The binder covered a broad surface of a NUDIX hydrolase from Lapidilactobacillus, spanning several strands, their neighbouring loops and parts of nearby helices. Nonpolar side chains lay there among charged ones, alongside exposed backbone available for hydrogen bonding.

Target sequence: MNDFKETVVNDELIYQGHILDVHQQTVTLPNGKSAYRDIIKHHGAVAVLALLDQDHAFFVRQWRAPLNHETVEIPAGKIDPNETDPLAVAKRELNEEIGYAADSWRLLSRFYSSPGFATEKMHLYLATDLHELPQKRSLDPDEFLEVKVLTLKQIQTLLQQSDFIDAKTLLAVKYWEQLSDKEDQHEA

The binder was an antibody Fv, with heavy (HC) and light (LC) variable domains.

Starting design: VH: QVQLVQSGGEVKKPGASVKVSCKASGYNFIIRFVSWVRQAPGQGLEWMGWIFNTPDNAKYAQKVQGRVSMTIDTHTSTANMELRSLRSDDTAVYYCAKRVYDPETKDPGNGLNVWGQGTTVTVSS VL: DVVMTQSPLSLPVTLGQPASISCRSSQSLLFVNGKNHLSWFQQRPGQSPRRLIYKASNRASGVPDRFSGSGSGTDFTLKISRVEAEDVGVYYCMQYLQLPLTFGGGTKVEIK

Numbering runs sequentially along each chain, and residues without an HC or LC label belong to the target. Every structure and every change in binding was computed, with nothing measured. Each step made one or more swaps in the working design, meaning the best design up to that point.

Introducing LC Phe31Thr gave a large decline in predicted binding. The phenylalanine, in CDR-L1, had lain against Leu51, Asp53, Gln54 and Thr128; with threonine, the complex could not be modelled reliably. A small polar side chain probably could not cover the surface that the ring had. The swap was dropped.

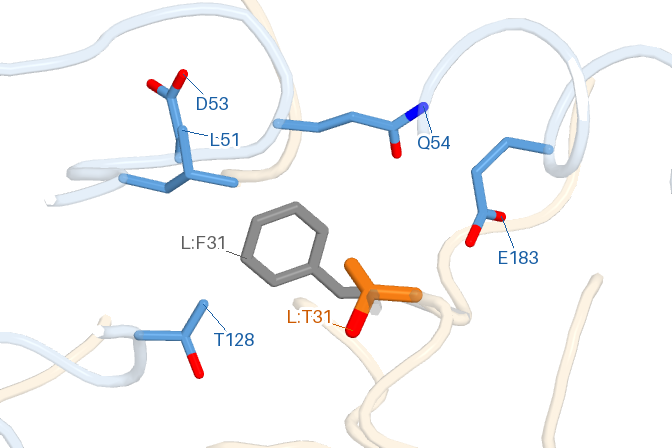
LC Phe31Thr beside Leu51, Asp53, Gln54 and Thr128, with the old side chain in gray, the new one in orange and target residues in blue. Dashes in these pictures mark polar contacts in a single prediction; the text goes by what most predictions agree on, which may be fewer bonds.

Next came LC Leu30Pro, and predicted affinity worsened. Both side chains only grazed Glu183, and new polar contacts elsewhere, including a salt bridge from LC Lys55 to Asp103, did not rescue the variant. Proline may have strained CDR-L1, though the contacts gave no clear explanation. Leucine stayed.

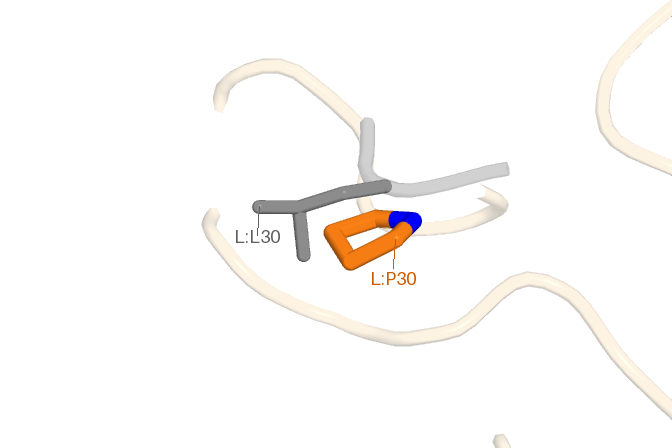
LC Leu30Pro, with no target residue near enough to be drawn.

Following HC Phe52Pro, the target was predicted to be bound far worse than by the working design. This CDR-H2 ring had rested on Phe58, Val147 and Val149, a hydrophobic patch on the strands. With proline, no dependable binding arrangement emerged, plausibly because it both removed the ring and constrained the backbone. Phenylalanine was retained.

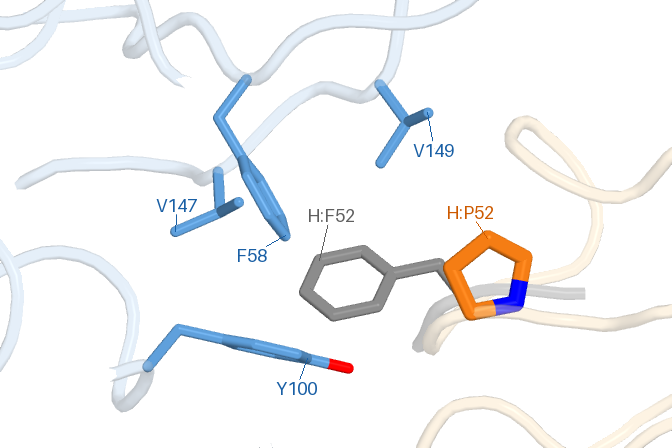
HC Phe52Pro with Phe58, Tyr100, Val147 and Val149.

Relative to the working design, HC Asn110Tyr made a better predicted binder. The asparagine, in CDR-H3, had hardly reached Asp129. Tyrosine lay against that residue and hydrogen-bonded to its backbone and to Asp103. A long side chain with a hydrogen-bond donor apparently suited this acidic area, and the swap was carried forward.

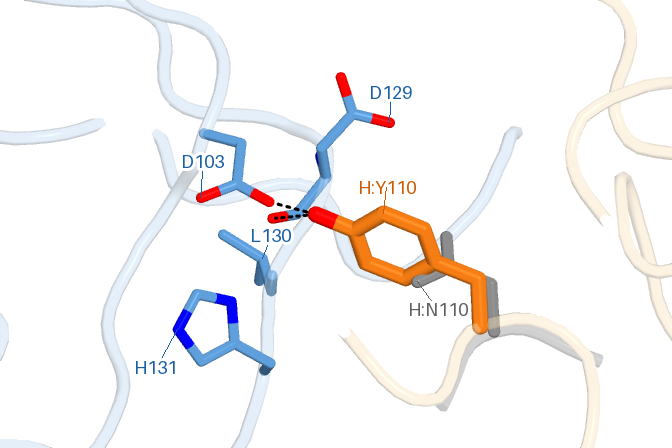
HC Asn110Tyr with Asp103, Asp129, Leu130 and His131.

With HC Arg32Pro + Phe33Leu in CDR-H1, predicted binding remained about the same. Proline gave up the arginine's hydrogen bond to the Ile98 backbone and its packing on Glu132, while leucine kept the contact with Leu52. New backbone hydrogen bonds, from HC Ile30 to Glu132 and HC Ile31 to Tyr100, may have compensated. The pair was not adopted.

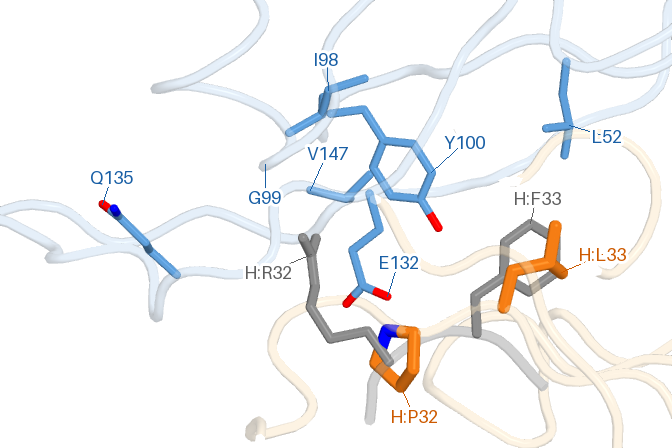
HC Arg32Pro + Phe33Leu with Leu52, Ile98, Tyr100 and Glu132.

Put simply, HC Phe33Tyr made the modelled binder stick much less tightly. Either ring leaned on Leu52, and HC Trp50 even gained contact with Val149, so the contacts did not account for the loss. Since leucine had been tolerated in the preceding pair, the site perhaps needed a wholly nonpolar side chain and had no place for a hydroxyl. The swap was rejected.

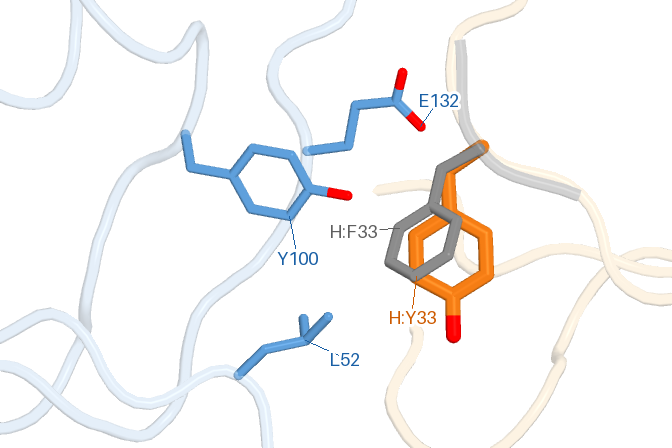
HC Phe33Tyr with Leu52, Tyr100 and Glu132.

Introducing LC Lys35Ser brought no real shift in predicted binding. This CDR-L1 lysine had no stable partner on the target, and serine merely brushed Asp129. Its positive charge seemed to contribute little, and the working design stood.

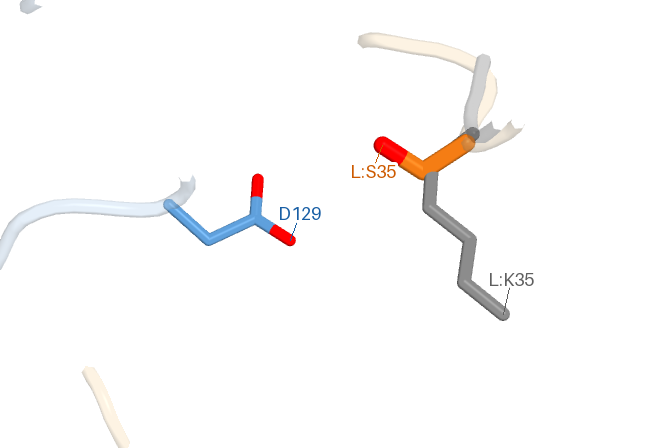
LC Lys35Ser near Asp129.

For HC Ile30Thr + LC His37Gln, predicted affinity improved. In CDR-H1, threonine gave up the isoleucine's packing on Gln135, Lys136 and Arg137 and only skimmed Glu132 and Pro134. In CDR-L1, glutamine made the same faint contact with Asp129 as histidine had. A smaller, polar residue may have suited the largely polar target loop, but the contacts did not explain the gain, and neither swap could be credited alone. Both entered the working design.

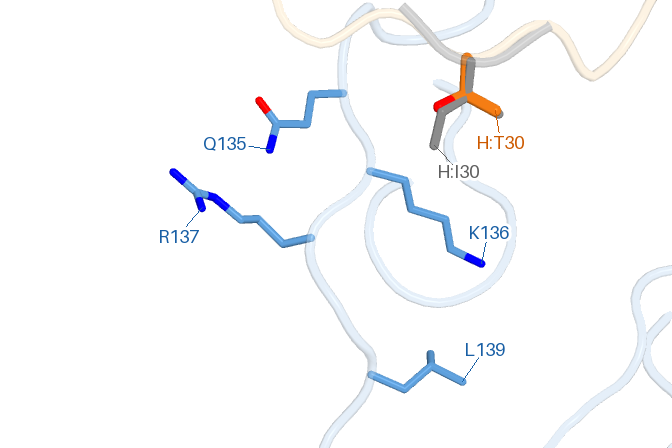
HC Ile30Thr with Gln135, Lys136, Arg137 and Leu139.

After LC Leu30Met + Phe31Leu + Asn33Ser, the target was expected to be bound far more weakly. Methionine made no lasting contact. Leucine still met Gln54 and Thr128 but missed Leu51 and Asp53, and serine kept a hydrogen bond to Asp129 while losing Thr128. LC Val32 also left Glu183. This thinning of the CDR-L1 contacts probably caused the loss, although no one swap could be blamed, and all were discarded.

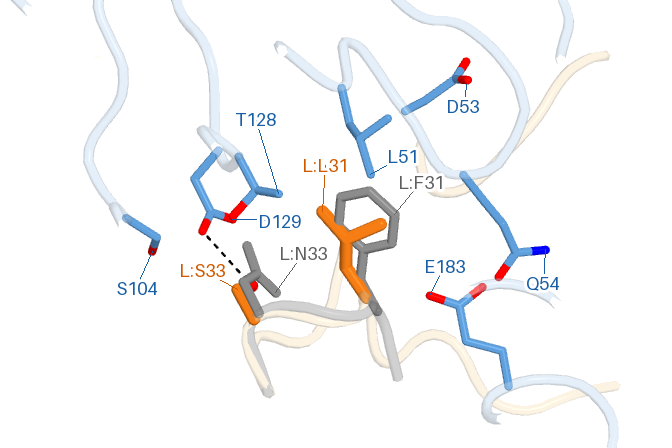
LC Phe31Leu + Asn33Ser with Leu51, Asp53, Gln54, Thr128 and Asp129.

Against the working design, HC Tyr101Leu + LC Phe31Arg made a much poorer predicted binder. In CDR-H3, leucine preserved the packing on His131 and Pro134 and added Leu133 and a backbone hydrogen bond with Glu132. Arginine formed a salt bridge with Glu183 but abandoned the phenylalanine's whole patch. Given the earlier results at LC position 31, losing that ring was the likelier cause. Neither swap was kept.

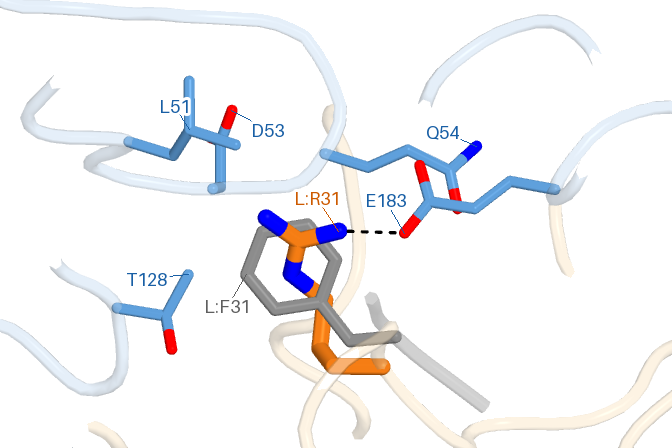
LC Phe31Arg with Leu51, Asp53, Gln54, Thr128 and Glu183.

With HC Asp107Glu, predicted binding persisted essentially unchanged. Neither acid at this CDR-H3 position engaged the target steadily. Elsewhere, CDR-H1 gained backbone hydrogen bonds with Gln135 and Arg137, while HC Asn57 and HC Tyr110 lost theirs to the target backbone, perhaps an even trade. The working design kept aspartate.

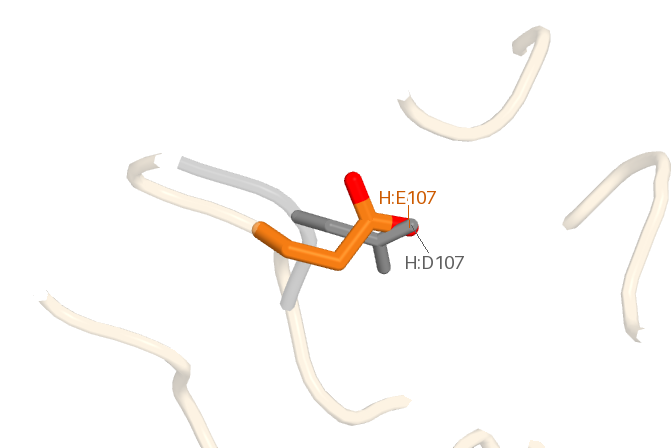
HC Asp107Glu, with no target residue within drawing range.

In short, LC Gln98Thr left the modelled binder sticking about as before. The CDR-L3 glutamine had hydrogen-bonded to Gln54, whereas the shorter threonine only grazed Asp53, Gln54 and Asp55. That bond was apparently worth little, as is common where water can substitute. The swap was not taken up.

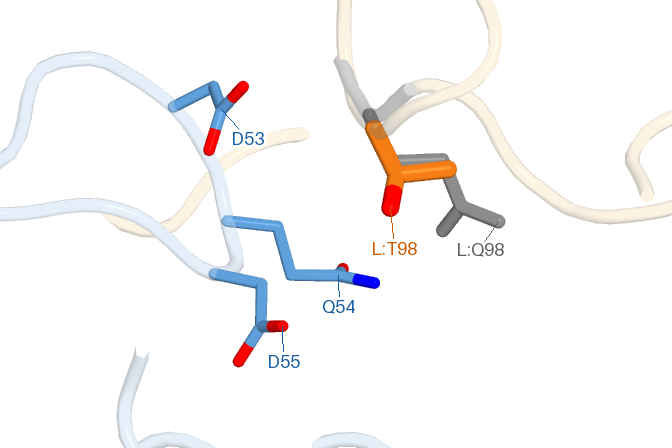
LC Gln98Thr with Asp53, Gln54 and Asp55.

Introducing HC Thr30Ile + Asn57Tyr produced a decline in predicted binding. The restored isoleucine again lay along Gln135, Lys136 and Arg137. In CDR-H2, tyrosine hydrogen-bonded to Glu146 and Lys148 and rested on the latter, but gave up the asparagine's bond to the Val149 backbone. LC Val32 lost Glu183 as well. Either swap could have outweighed the added contacts, and both were set aside.

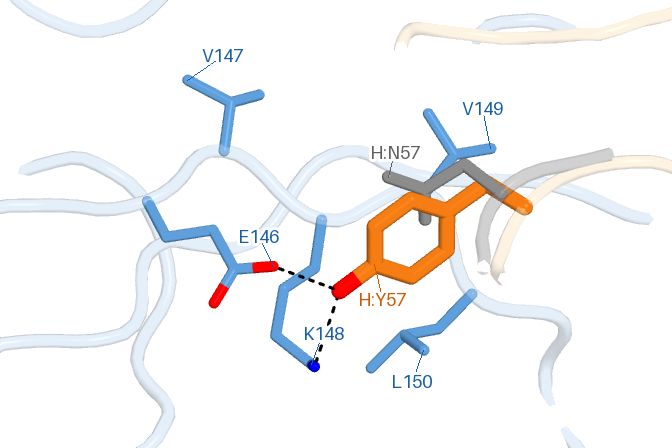
HC Asn57Tyr with Glu146, Val147, Lys148, Val149 and Leu150.

For HC Asp107Glu + LC Pro100Ser + LC Leu101Ile, predicted affinity rose. None of these positions held a steady target contact before or after. However, HC Phe29 settled onto Pro134 and Gln135, and HC Trp50 onto Val149, while HC Tyr110 lost its bond to the Asp129 backbone. Because HC Asp107Glu alone had been neutral, the CDR-L3 swaps probably contributed, by themselves or with it, perhaps by adjusting how the loops sat. All three were carried forward.

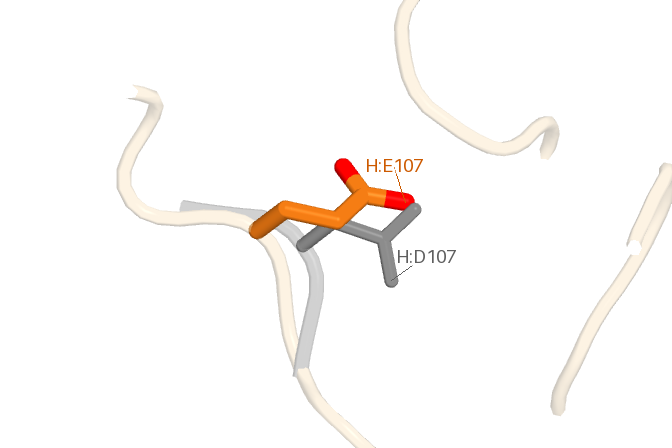
HC Asp107Glu, with no target residue close enough to appear.

Following HC Pro108Gly, the target was predicted to be held less well. Both residues only brushed Asp103 and His131, but HC Gly109 lost its backbone hydrogen bond to His131, HC Val100 left Pro134, and HC Phe29 left Gln135. Proline had probably kept CDR-H3 in a shape that flexible glycine could not maintain, and it stayed.

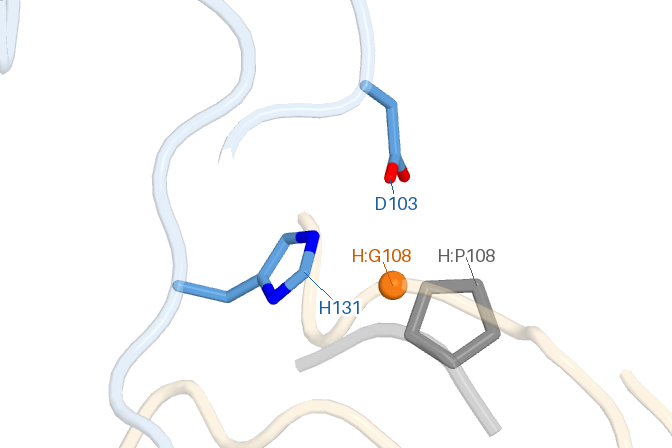
HC Pro108Gly with Asp103 and His131.

Compared with the working design, HC Phe52Tyr + HC Asn57Trp + LC Phe31His made a far poorer predicted binder. Tyrosine stayed on Phe58, Val147 and Val149 but lost Lys148. Tryptophan spread over Lys148, Val149 and Leu150 at the cost of the bond to the Val149 backbone, and HC Asp56 lost its salt bridge with Lys148. Histidine retained only Thr128 of the phenylalanine's patch. With several sites disturbed, the loss could not be apportioned, and the set was dropped.

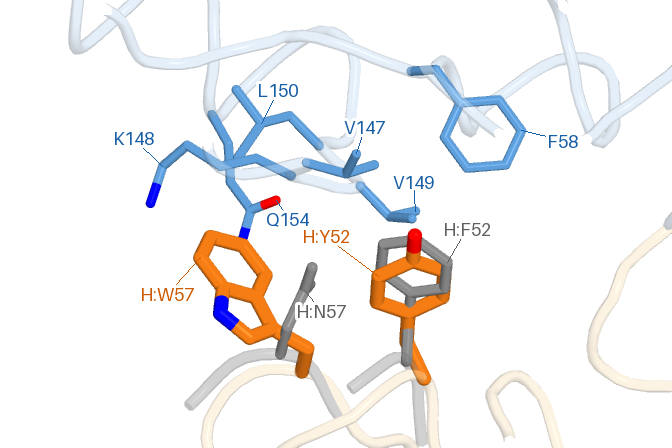
HC Phe52Tyr + Asn57Trp with Phe58, Val147, Lys148, Val149 and Leu150.

The best design overall therefore carried HC Ile30Thr + Asp107Glu + Asn110Tyr and LC His37Gln + Pro100Ser + Leu101Ile. It was predicted to bind far better than the starting design, with a confidently modelled interface.

Final design: VH: QVQLVQSGGEVKKPGASVKVSCKASGYNFTIRFVSWVRQAPGQGLEWMGWIFNTPDNAKYAQKVQGRVSMTIDTHTSTANMELRSLRSDDTAVYYCAKRVYDPETKEPGYGLNVWGQGTTVTVSS VL: DVVMTQSPLSLPVTLGQPASISCRSSQSLLFVNGKNQLSWFQQRPGQSPRRLIYKASNRASGVPDRFSGSGSGTDFTLKISRVEAEDVGVYYCMQYLQLSITFGGGTKVEIK

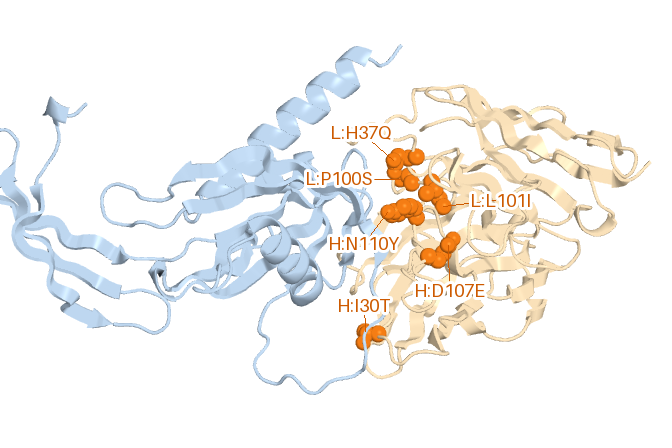
The whole final complex, with the target in pale blue, the binder in pale orange and side chains that differ from the start as orange spheres.

For this target, the predictions favored phenylalanine at two sites: LC position 31, over Leu51, Asp53, Gln54 and Thr128, and HC position 52, over Phe58, Val147 and Val149. They also favored a nonpolar side chain at HC position 33 against Leu52, a tyrosine at HC position 110 reaching Asp103 and Asp129, and the rigid HC Pro108 beside it. Variants that kept HC Asn57 did better than those with an aromatic there, though this was never tested alone, and the other adopted swaps were likewise supported only in combination. LC positions 35 and 98 appeared tolerant.

The changes to avoid, by these predictions, were replacing LC Phe31, adding a hydroxyl at HC position 33, putting proline at HC position 52 or LC position 30, and loosening CDR-H3 with glycine at HC position 108. Extra salt bridges and hydrogen bonds did not by themselves ensure better predicted binding, particularly when aromatic packing was given up for them.